Biochemist: Which residue stands out at this site?

Structural biologist: A phenylalanine, the second of an adjacent pair on the target, COX assembly mitochondrial protein from oysters (Ostreidae). Several helices of our 94-residue minibinder close around it. Every structure and binding verdict here comes from computation, not measurement.

Biochemist: The target sequence is: MHPDLSAHLHTDECNIIIKAYKSCQEQHLYLRFFGYCDPLFTDVQKCLRKERINRRIENRENNRMKMRAYREKLAKEAEAQEKA

The starting binder, our initial lead, is: GDDDEKELEIIIKFLAKFFPPKELKKFKKLLKKFAKDYKKIAEAYEEEEDDDYFAFQEFDQKVSKKLKKFVKKHSKDGGVNLDIIAKQLSKLVQ

Folding the sequences together gives this model.
Amino acid sequence: MHPDLSAHLHTDECNIIIKAYKSCQEQHLYLRFFGYCDPLFTDVQKCLRKERINRRIENRENNRMKMRAYREKLAKEAEAQEKA
Amino acid sequence: GDDDEKELEIIIKFLAKFFPPKELKKFKKLLKKFAKDYKKIAEAYEEEEDDDYFAFQEFDQKVSKKLKKFVKKHSKDGGVNLDIIAKQLSKLVQ
């Protein structure tokens, strides 16, 4: 629906664009009602979409690395028990 | 402040092309009411570290719907809509 534009949720790249959009909206009390700041909002939406895609990729990779490390730990423990 | 009133005057001067004098006065009053309502929303959220723009975006959508209806109902020319006005106004203030 509407994206959360809170600064702590976003990359530095996207926060630059978000600040530009917010500044446009604050500076143009009446023109905002005519969509004057819409091009900047489109730029925000594009940046946030890229952010979400990158997070999905990173989360999958992190989970793969955690599962690999856990399986290696279990294999080493099983090997140690067998030798004992 | 003063910049907001100058902006409004530019907009109203431009809108005079599209609206009879009585309807232009109504348009000006409507825009001032929207600005007043926006300031109430801004006051409620101004002190928070996290600017939650959801309330502003919902407000702007409501305003857009009302402006579209007003332009359709009251403009001199039935071929004029808010999108055309907005594009021309953007060029003017560039």

What happens with binder Leu8 to Gln, Leu31 to Tyr and Tyr38 to Phe?

Structural biologist: That mutant is predicted to destabilize the complex severely, with no reliable docking. In the lead, both leucines lie against target Tyr30, and binder Leu31 also meets that phenylalanine, target Phe34. Binder Tyr38 covers target Leu29 and Arg32. Added polarity and bulk may spoil this greasy patch, but the swaps can't be separated.

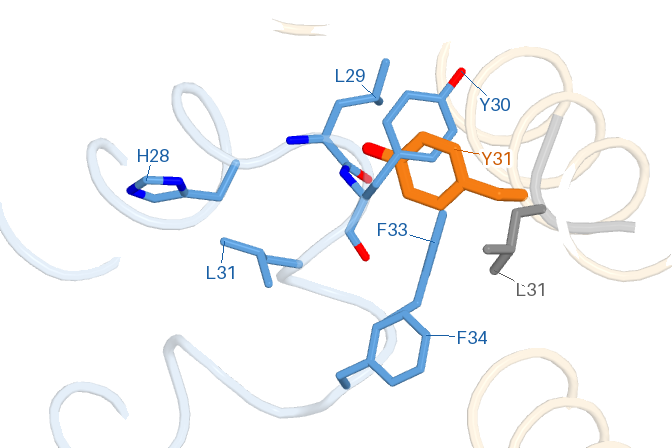
Binder Leu31 to Tyr is overlaid near target Tyr30 and Phe34, with the old side chain gray, the new orange and target residues blue. Dashes in these pictures mark polar contacts in a single prediction; some don't hold up in repeat predictions, and the text doesn't count them.

Biochemist: And Asp4 to Met, Glu7 to Asn and Phe27 to Trp?

Structural biologist: Heavy destabilization is predicted, again without a trustworthy placement. Binder Asp4 originally touches target Leu29, while Glu7 hydrogen-bonds to target His28 and the backbone of Leu29 through Leu31. Binder Phe27 meets target Phe34, where a larger tryptophan might not fit.

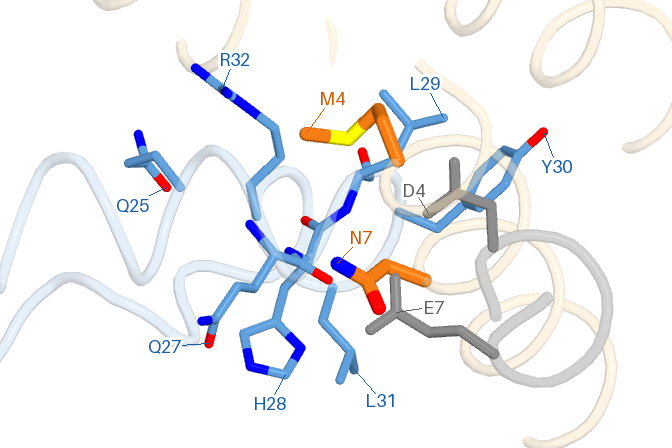
Glu7 to Asn and Asp4 to Met are overlaid beside target His28 through Leu31.

Biochemist: What about Asp4 to Gly, Glu58 to Phe and Gln61 to Met?

Structural biologist: Predicted stability is essentially unchanged. Glycine gives up target Leu29 and only grazes Tyr30, methionine loses Gln61's hydrogen bond to target His2, and position 58 has no lasting contact either way. The lost interactions seem dispensable here.

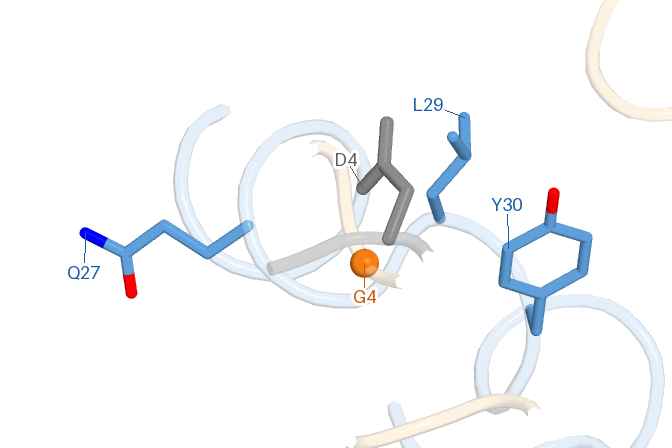
Asp4 to Gly is shown near target Leu29 and Tyr30.

Biochemist: Phe59 to Tyr, Leu89 to Ile and Ser90 to Ala?

Structural biologist: These are predicted to destabilize the complex. Tyrosine keeps the contact with target Phe33, and alanine settles against target Tyr36. But where binder Leu89 reaches both target Leu31 and Phe34, isoleucine reaches only Leu31. Uncovering Phe34 is one plausible cost.

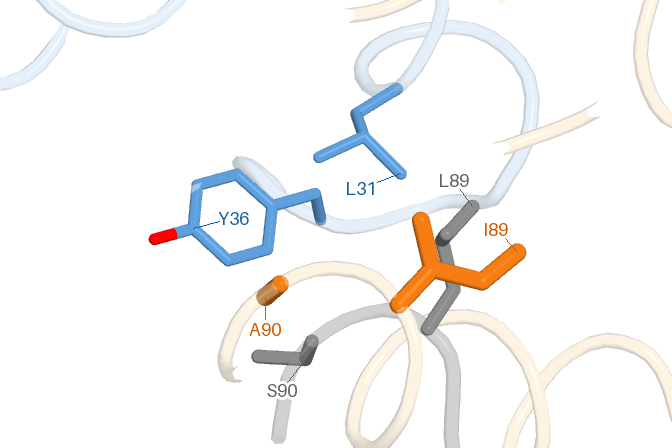
Leu89 to Ile and Ser90 to Ala appear with target Leu31 and Tyr36.

Biochemist: How about Glu7 to Asp, Ser90 to Ala and Val93 to Ile?

Structural biologist: The prediction hardly moves. The shorter aspartate loses Glu7's hydrogen bonds but still touches target Leu31, as does Ile93. Neither Ala90 nor Ile93 holds target Tyr36. New contacts elsewhere, including binder Asp4 against target Tyr30, may compensate.

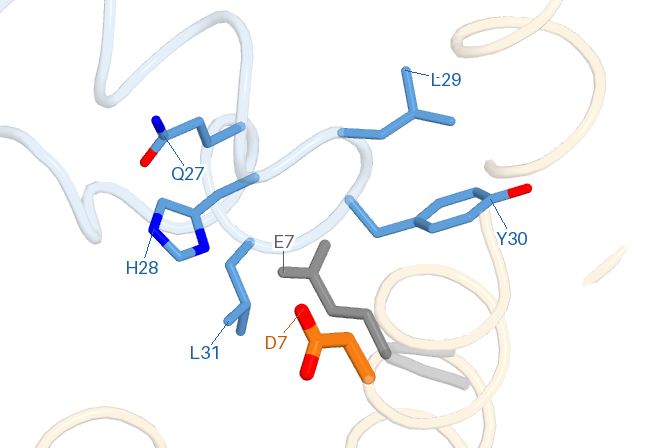
Glu7 to Asp is shown beside target His28 through Leu31.

Biochemist: Tyr53 to Met with Leu67 to His?

Structural biologist: The pair is predicted to destabilize the complex greatly. Binder Tyr53, in the third helix, spans target Leu5, Tyr21 and Lys22, and methionine drops Lys22. Binder Leu67 sits against target Phe33, which the more polar histidine only skims. Both swaps thin the packing, so either could be responsible.

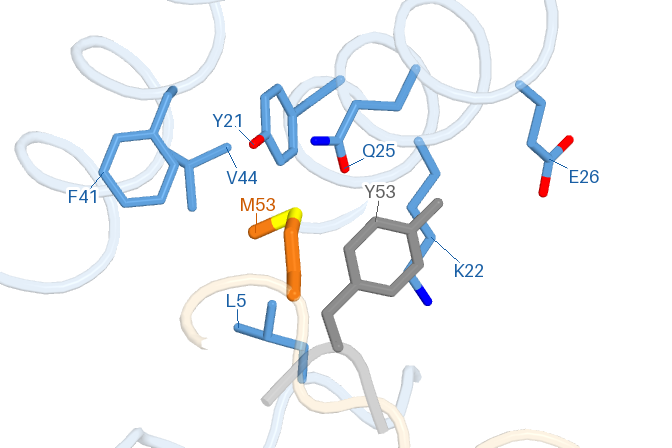
Tyr53 to Met is shown among target Leu5, Tyr21 and Lys22.

Biochemist: Glu7 to Arg, Leu31 to Lys and Tyr53 to Asn?

Structural biologist: A large loss of stability is predicted, with no dependable binding geometry. The swaps reverse the charge facing target His28, put a charge where binder Leu31 meets target Tyr30 and Phe34, and remove the ring beside target Tyr21. Burying lysine among aromatics could be especially costly.

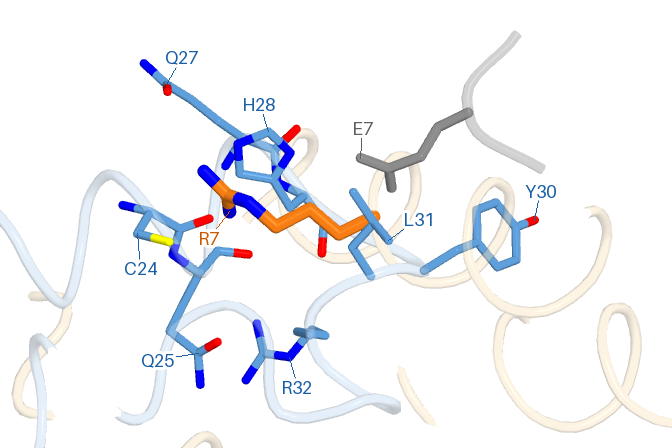
Glu7 to Arg is overlaid near target His28, Tyr30 and Leu31.

Biochemist: What do Gln57 to His and Val93 to Ala do?

Structural biologist: They neither stabilize nor destabilize the predicted complex appreciably. Position 57 trades target His2 for Phe41, and the smaller Ala93 keeps target Tyr36 but loses Leu31. Binder Phe54 also gains target Phe41, so gains and losses may cancel.

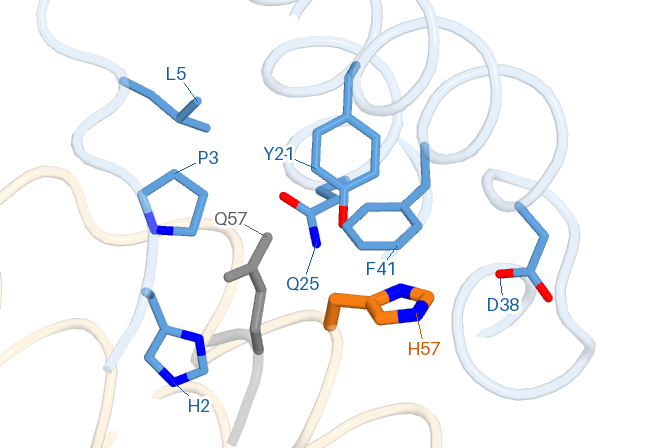
Gln57 to His is shown with target His2 and Phe41.

Biochemist: Glu7 to Ala and Phe54 to Leu?

Structural biologist: Predicted stability stays about level. Alanine retains only target Leu31, but binder Asp4 now hydrogen-bonds to the backbone of target Leu29, perhaps standing in for Glu7. Position 54 just brushes target His2 before and after, with leucine also grazing Ser6.

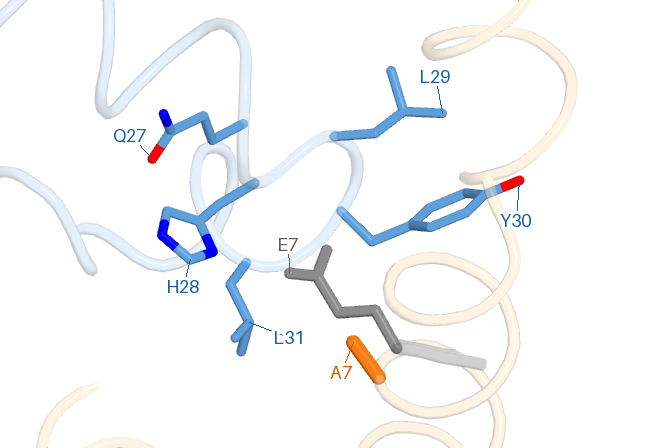
Glu7 to Ala is shown beside target His28 through Leu31.

Biochemist: Ala55 to Gly and Asp60 to Asn?

Structural biologist: This mutant is predicted to stabilize the complex, and becomes the current lead. Asparagine keeps the hydrogen bond to target Gln25 and rests against Arg32 instead of forming a salt bridge. Gly55 lightly touches target His2, which alanine did not. Nearby, binder Asp52 gains a hydrogen bond to target His2, and Gln57 turns to target Tyr21, Asp38 and Phe41. The third helix may seat better, though neither swap alone can take the credit.

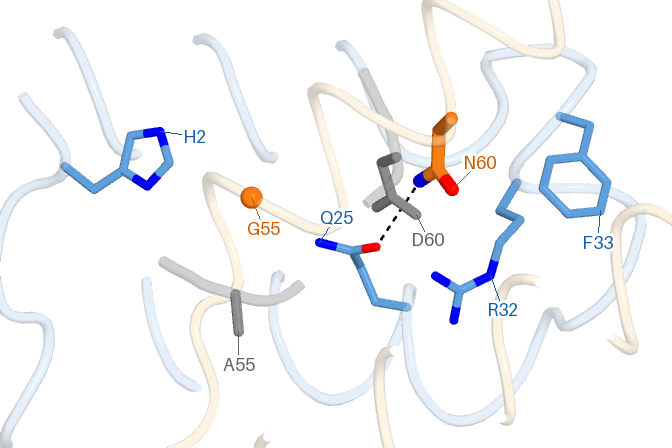
Asp60 to Asn and Ala55 to Gly appear with target His2, Gln25 and Arg32.

Biochemist: From that lead, Gln57 to Met and Asn60 to Glu?

Structural biologist: Destabilization is the prediction. Methionine cannot make Gln57's hydrogen bonds to target Tyr21 and Asp38, and leaves Phe41 for His2. Glutamate restores a salt bridge with target Arg32 but loses Gln25. The charge pair apparently doesn't repay those losses.

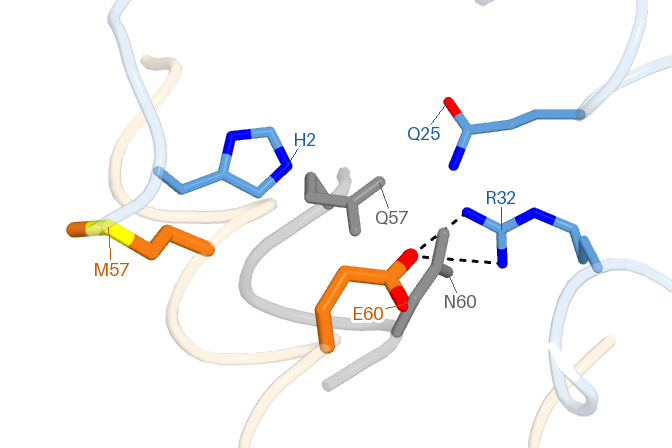
Asn60 to Glu and Gln57 to Met appear with target His2, Gln25 and Arg32.

Biochemist: Gln57 to His with Gln61 to Lys?

Structural biologist: The modelled complex is about as stable as the current lead's. Histidine keeps target Phe41 but loses the hydrogen bonds to Tyr21 and Asp38. Lys61 forms a salt bridge with target Asp38 where glutamine was idle, possibly making up the difference.

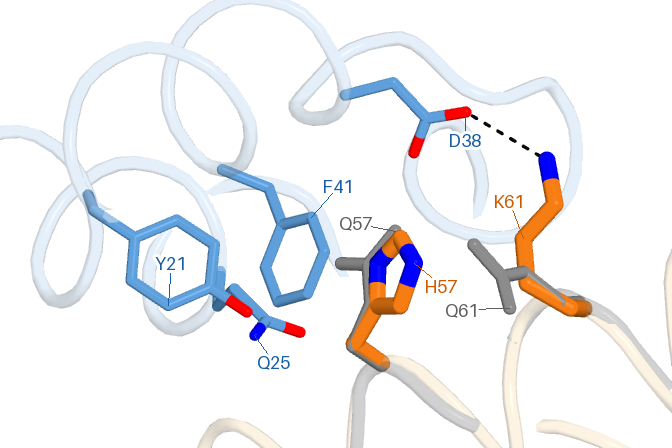
Gln57 to His and Gln61 to Lys appear with target Tyr21, Asp38 and Phe41.

Biochemist: Glu7 to Ala with Phe34 to Leu?

Structural biologist: Together they are predicted to destabilize the complex. Alanine again sheds Glu7's hydrogen bonds. Leucine still touches target Phe33, but the binder shifts, and its Tyr38 loses target Leu29 and a hydrogen bond to Arg32. Since Ala7 was tolerated earlier, I suspect the missing ring at binder position 34, although the background differs.

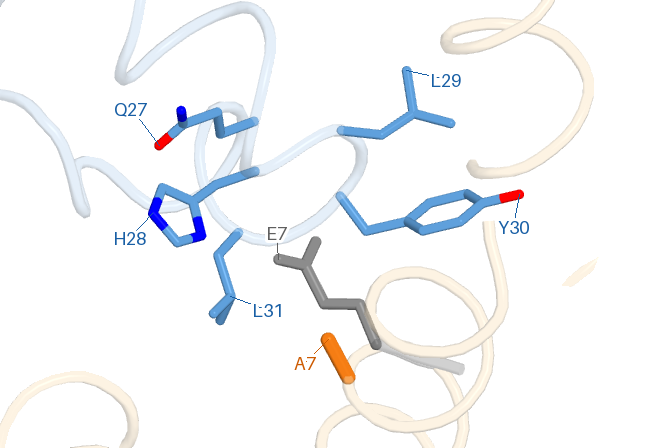
Glu7 to Ala is shown near target His28, Leu29, Tyr30 and Leu31.

Biochemist: What about Glu48 to Asp, Asp50 to Glu and Asp51 to Glu?

Structural biologist: These loop swaps are predicted to stabilize the complex, giving a new current lead. Position 48 stays clear of the target. The longer Glu50 reaches target Lys22 for a salt bridge, while remaining near target Asp4. Glu51, previously out of contact, approaches target Glu26. The bridge may outweigh those like-charge encounters, but no mutant isolates it.

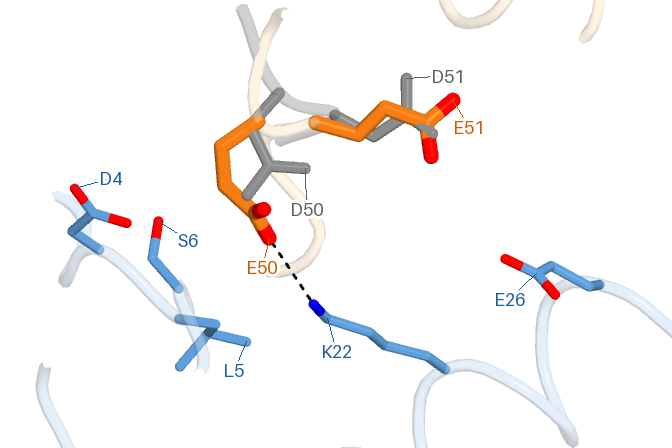
Asp50 to Glu and Asp51 to Glu appear with target Asp4, Lys22 and Glu26.

Biochemist: On that background, Glu50 to Leu, Glu51 to Asp and Phe54 to Tyr?

Structural biologist: Predicted stability falls. Leu50 leaves the interface, though Asp51 takes over the bridge to target Lys22. In the current lead, binder Phe54 nestles among target His2, Pro3, Leu5, Phe41, Val44, Gln45 and Leu48. Tyrosine loses Val44, Gln45 and Leu48, suggesting that its hydroxyl suits this largely hydrophobic pocket poorly.

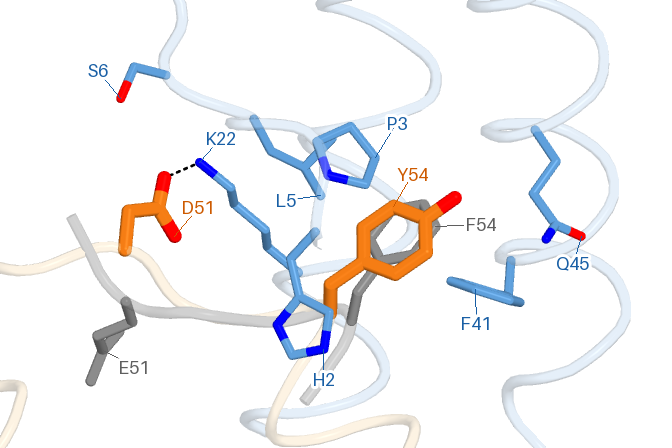
Phe54 to Tyr and Glu51 to Asp appear with target Leu5, Lys22, Phe41 and Gln45.

Biochemist: Asp52 to Glu and Glu58 to Phe?

Structural biologist: They are predicted to destabilize the complex sharply. Both original carboxylates hydrogen-bond to target His2, and neither replacement stays in contact. Binder Phe54 also loses target Leu5. Phe58 was tolerated when that position made no contact, so the cost probably reflects the newer arrangement around target His2.

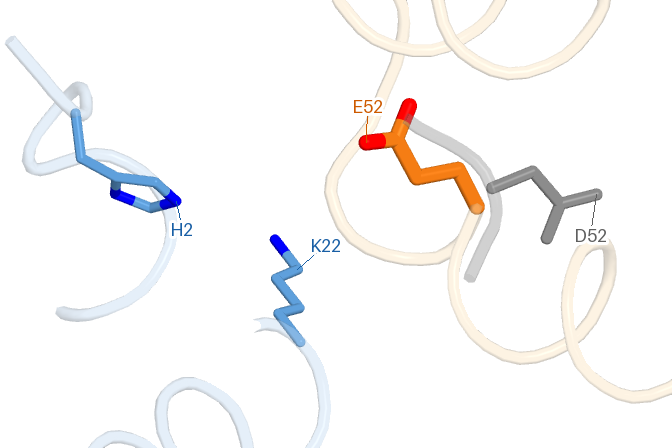
Asp52 to Glu is shown with target His2 and Lys22.

Biochemist: Tyr38 to Glu and Tyr53 to Ile?

Structural biologist: Here the models predict major destabilization. Glu38 gains a salt bridge to target Arg32 but abandons Leu29. Binder Tyr53 hydrogen-bonds to target Glu26 and, through backbone, to Tyr21 and Gln25. Isoleucine touches target Leu5, Tyr21, Lys22 and Val44, yet makes none of those bonds. Each tyrosine seems useful for combining packing with hydrogen bonding.

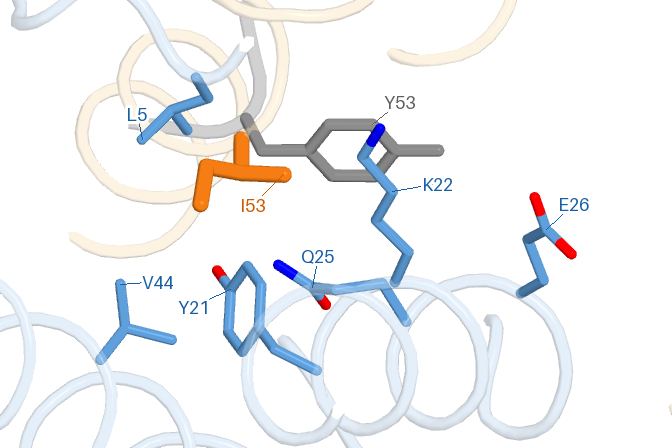
Tyr53 to Ile is shown among target Tyr21, Lys22, Gln25 and Glu26.

Biochemist: Ile11 to Met, Phe59 to Leu and Asn60 to Glu?

Structural biologist: That mutant is predicted to destabilize the complex substantially. Met11 keeps isoleucine's contacts with target Tyr30, Leu31 and Phe34, but Leu59 loses target Phe33, and Glu60 leaves target Gln25 and Arg32 for His2. The binder shifts, perhaps because its third helix has lost those footholds.

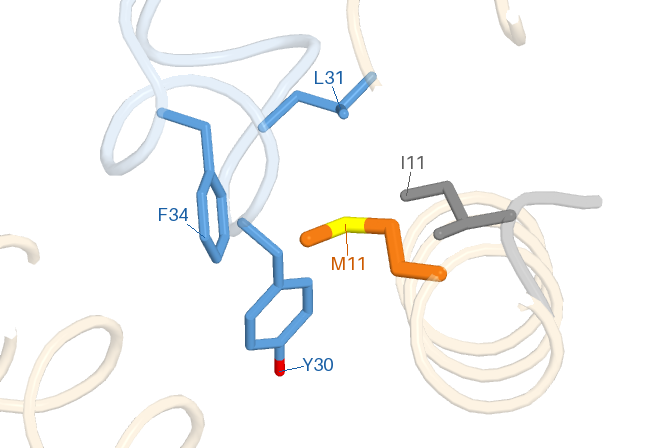
Ile11 to Met is shown against target Tyr30, Leu31 and Phe34.

Biochemist: Which design comes out best overall?

Structural biologist: The one carrying Ala55 to Gly, Asp60 to Asn, Glu48 to Asp, Asp50 to Glu and Asp51 to Glu. Its complex is confidently modelled and predicted to be far more stable than the starting one.

Its sequence is: GDDDEKELEIIIKFLAKFFPPKELKKFKKLLKKFAKDYKKIAEAYEEDEEEDYFGFQEFNQKVSKKLKKFVKKHSKDGGVNLDIIAKQLSKLVQ

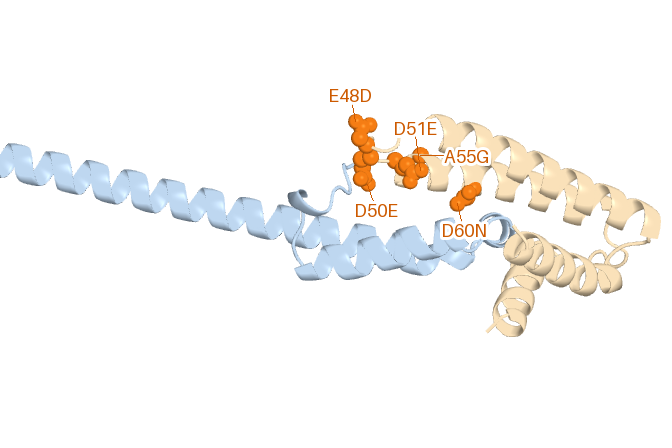
The whole final complex shows the target in pale blue and the binder in pale orange, with side chains changed from the start as orange spheres.

Biochemist: So what does this target want from a binder?

Structural biologist: The predictions favor hydrophobic cover over target Tyr30, Leu31, Phe33 and Phe34, supplied by binder Leu8, Ile11, Phe27, Leu31, Phe34, Phe59, Leu67 and Leu89. They also favor phenylalanine at binder position 54, in the pocket by target Phe41, and tyrosines at 38 and 53 that both pack and hydrogen-bond.

Among polar groups, they favor binder Asp52 and Glu58 at target His2, a loop carboxylate reaching target Lys22, a partner for target Asp38, and neutral Asn60 by target Gln25 and Arg32. Binder positions 4, 7 and 93 look more forgiving.

Because the swaps come in groups, each preference is an inference. The predictions argue against putting polar or charged groups into the aromatic patch, shrinking the binder's interface rings, or trading packing and hydrogen bonds for a salt bridge to target Arg32.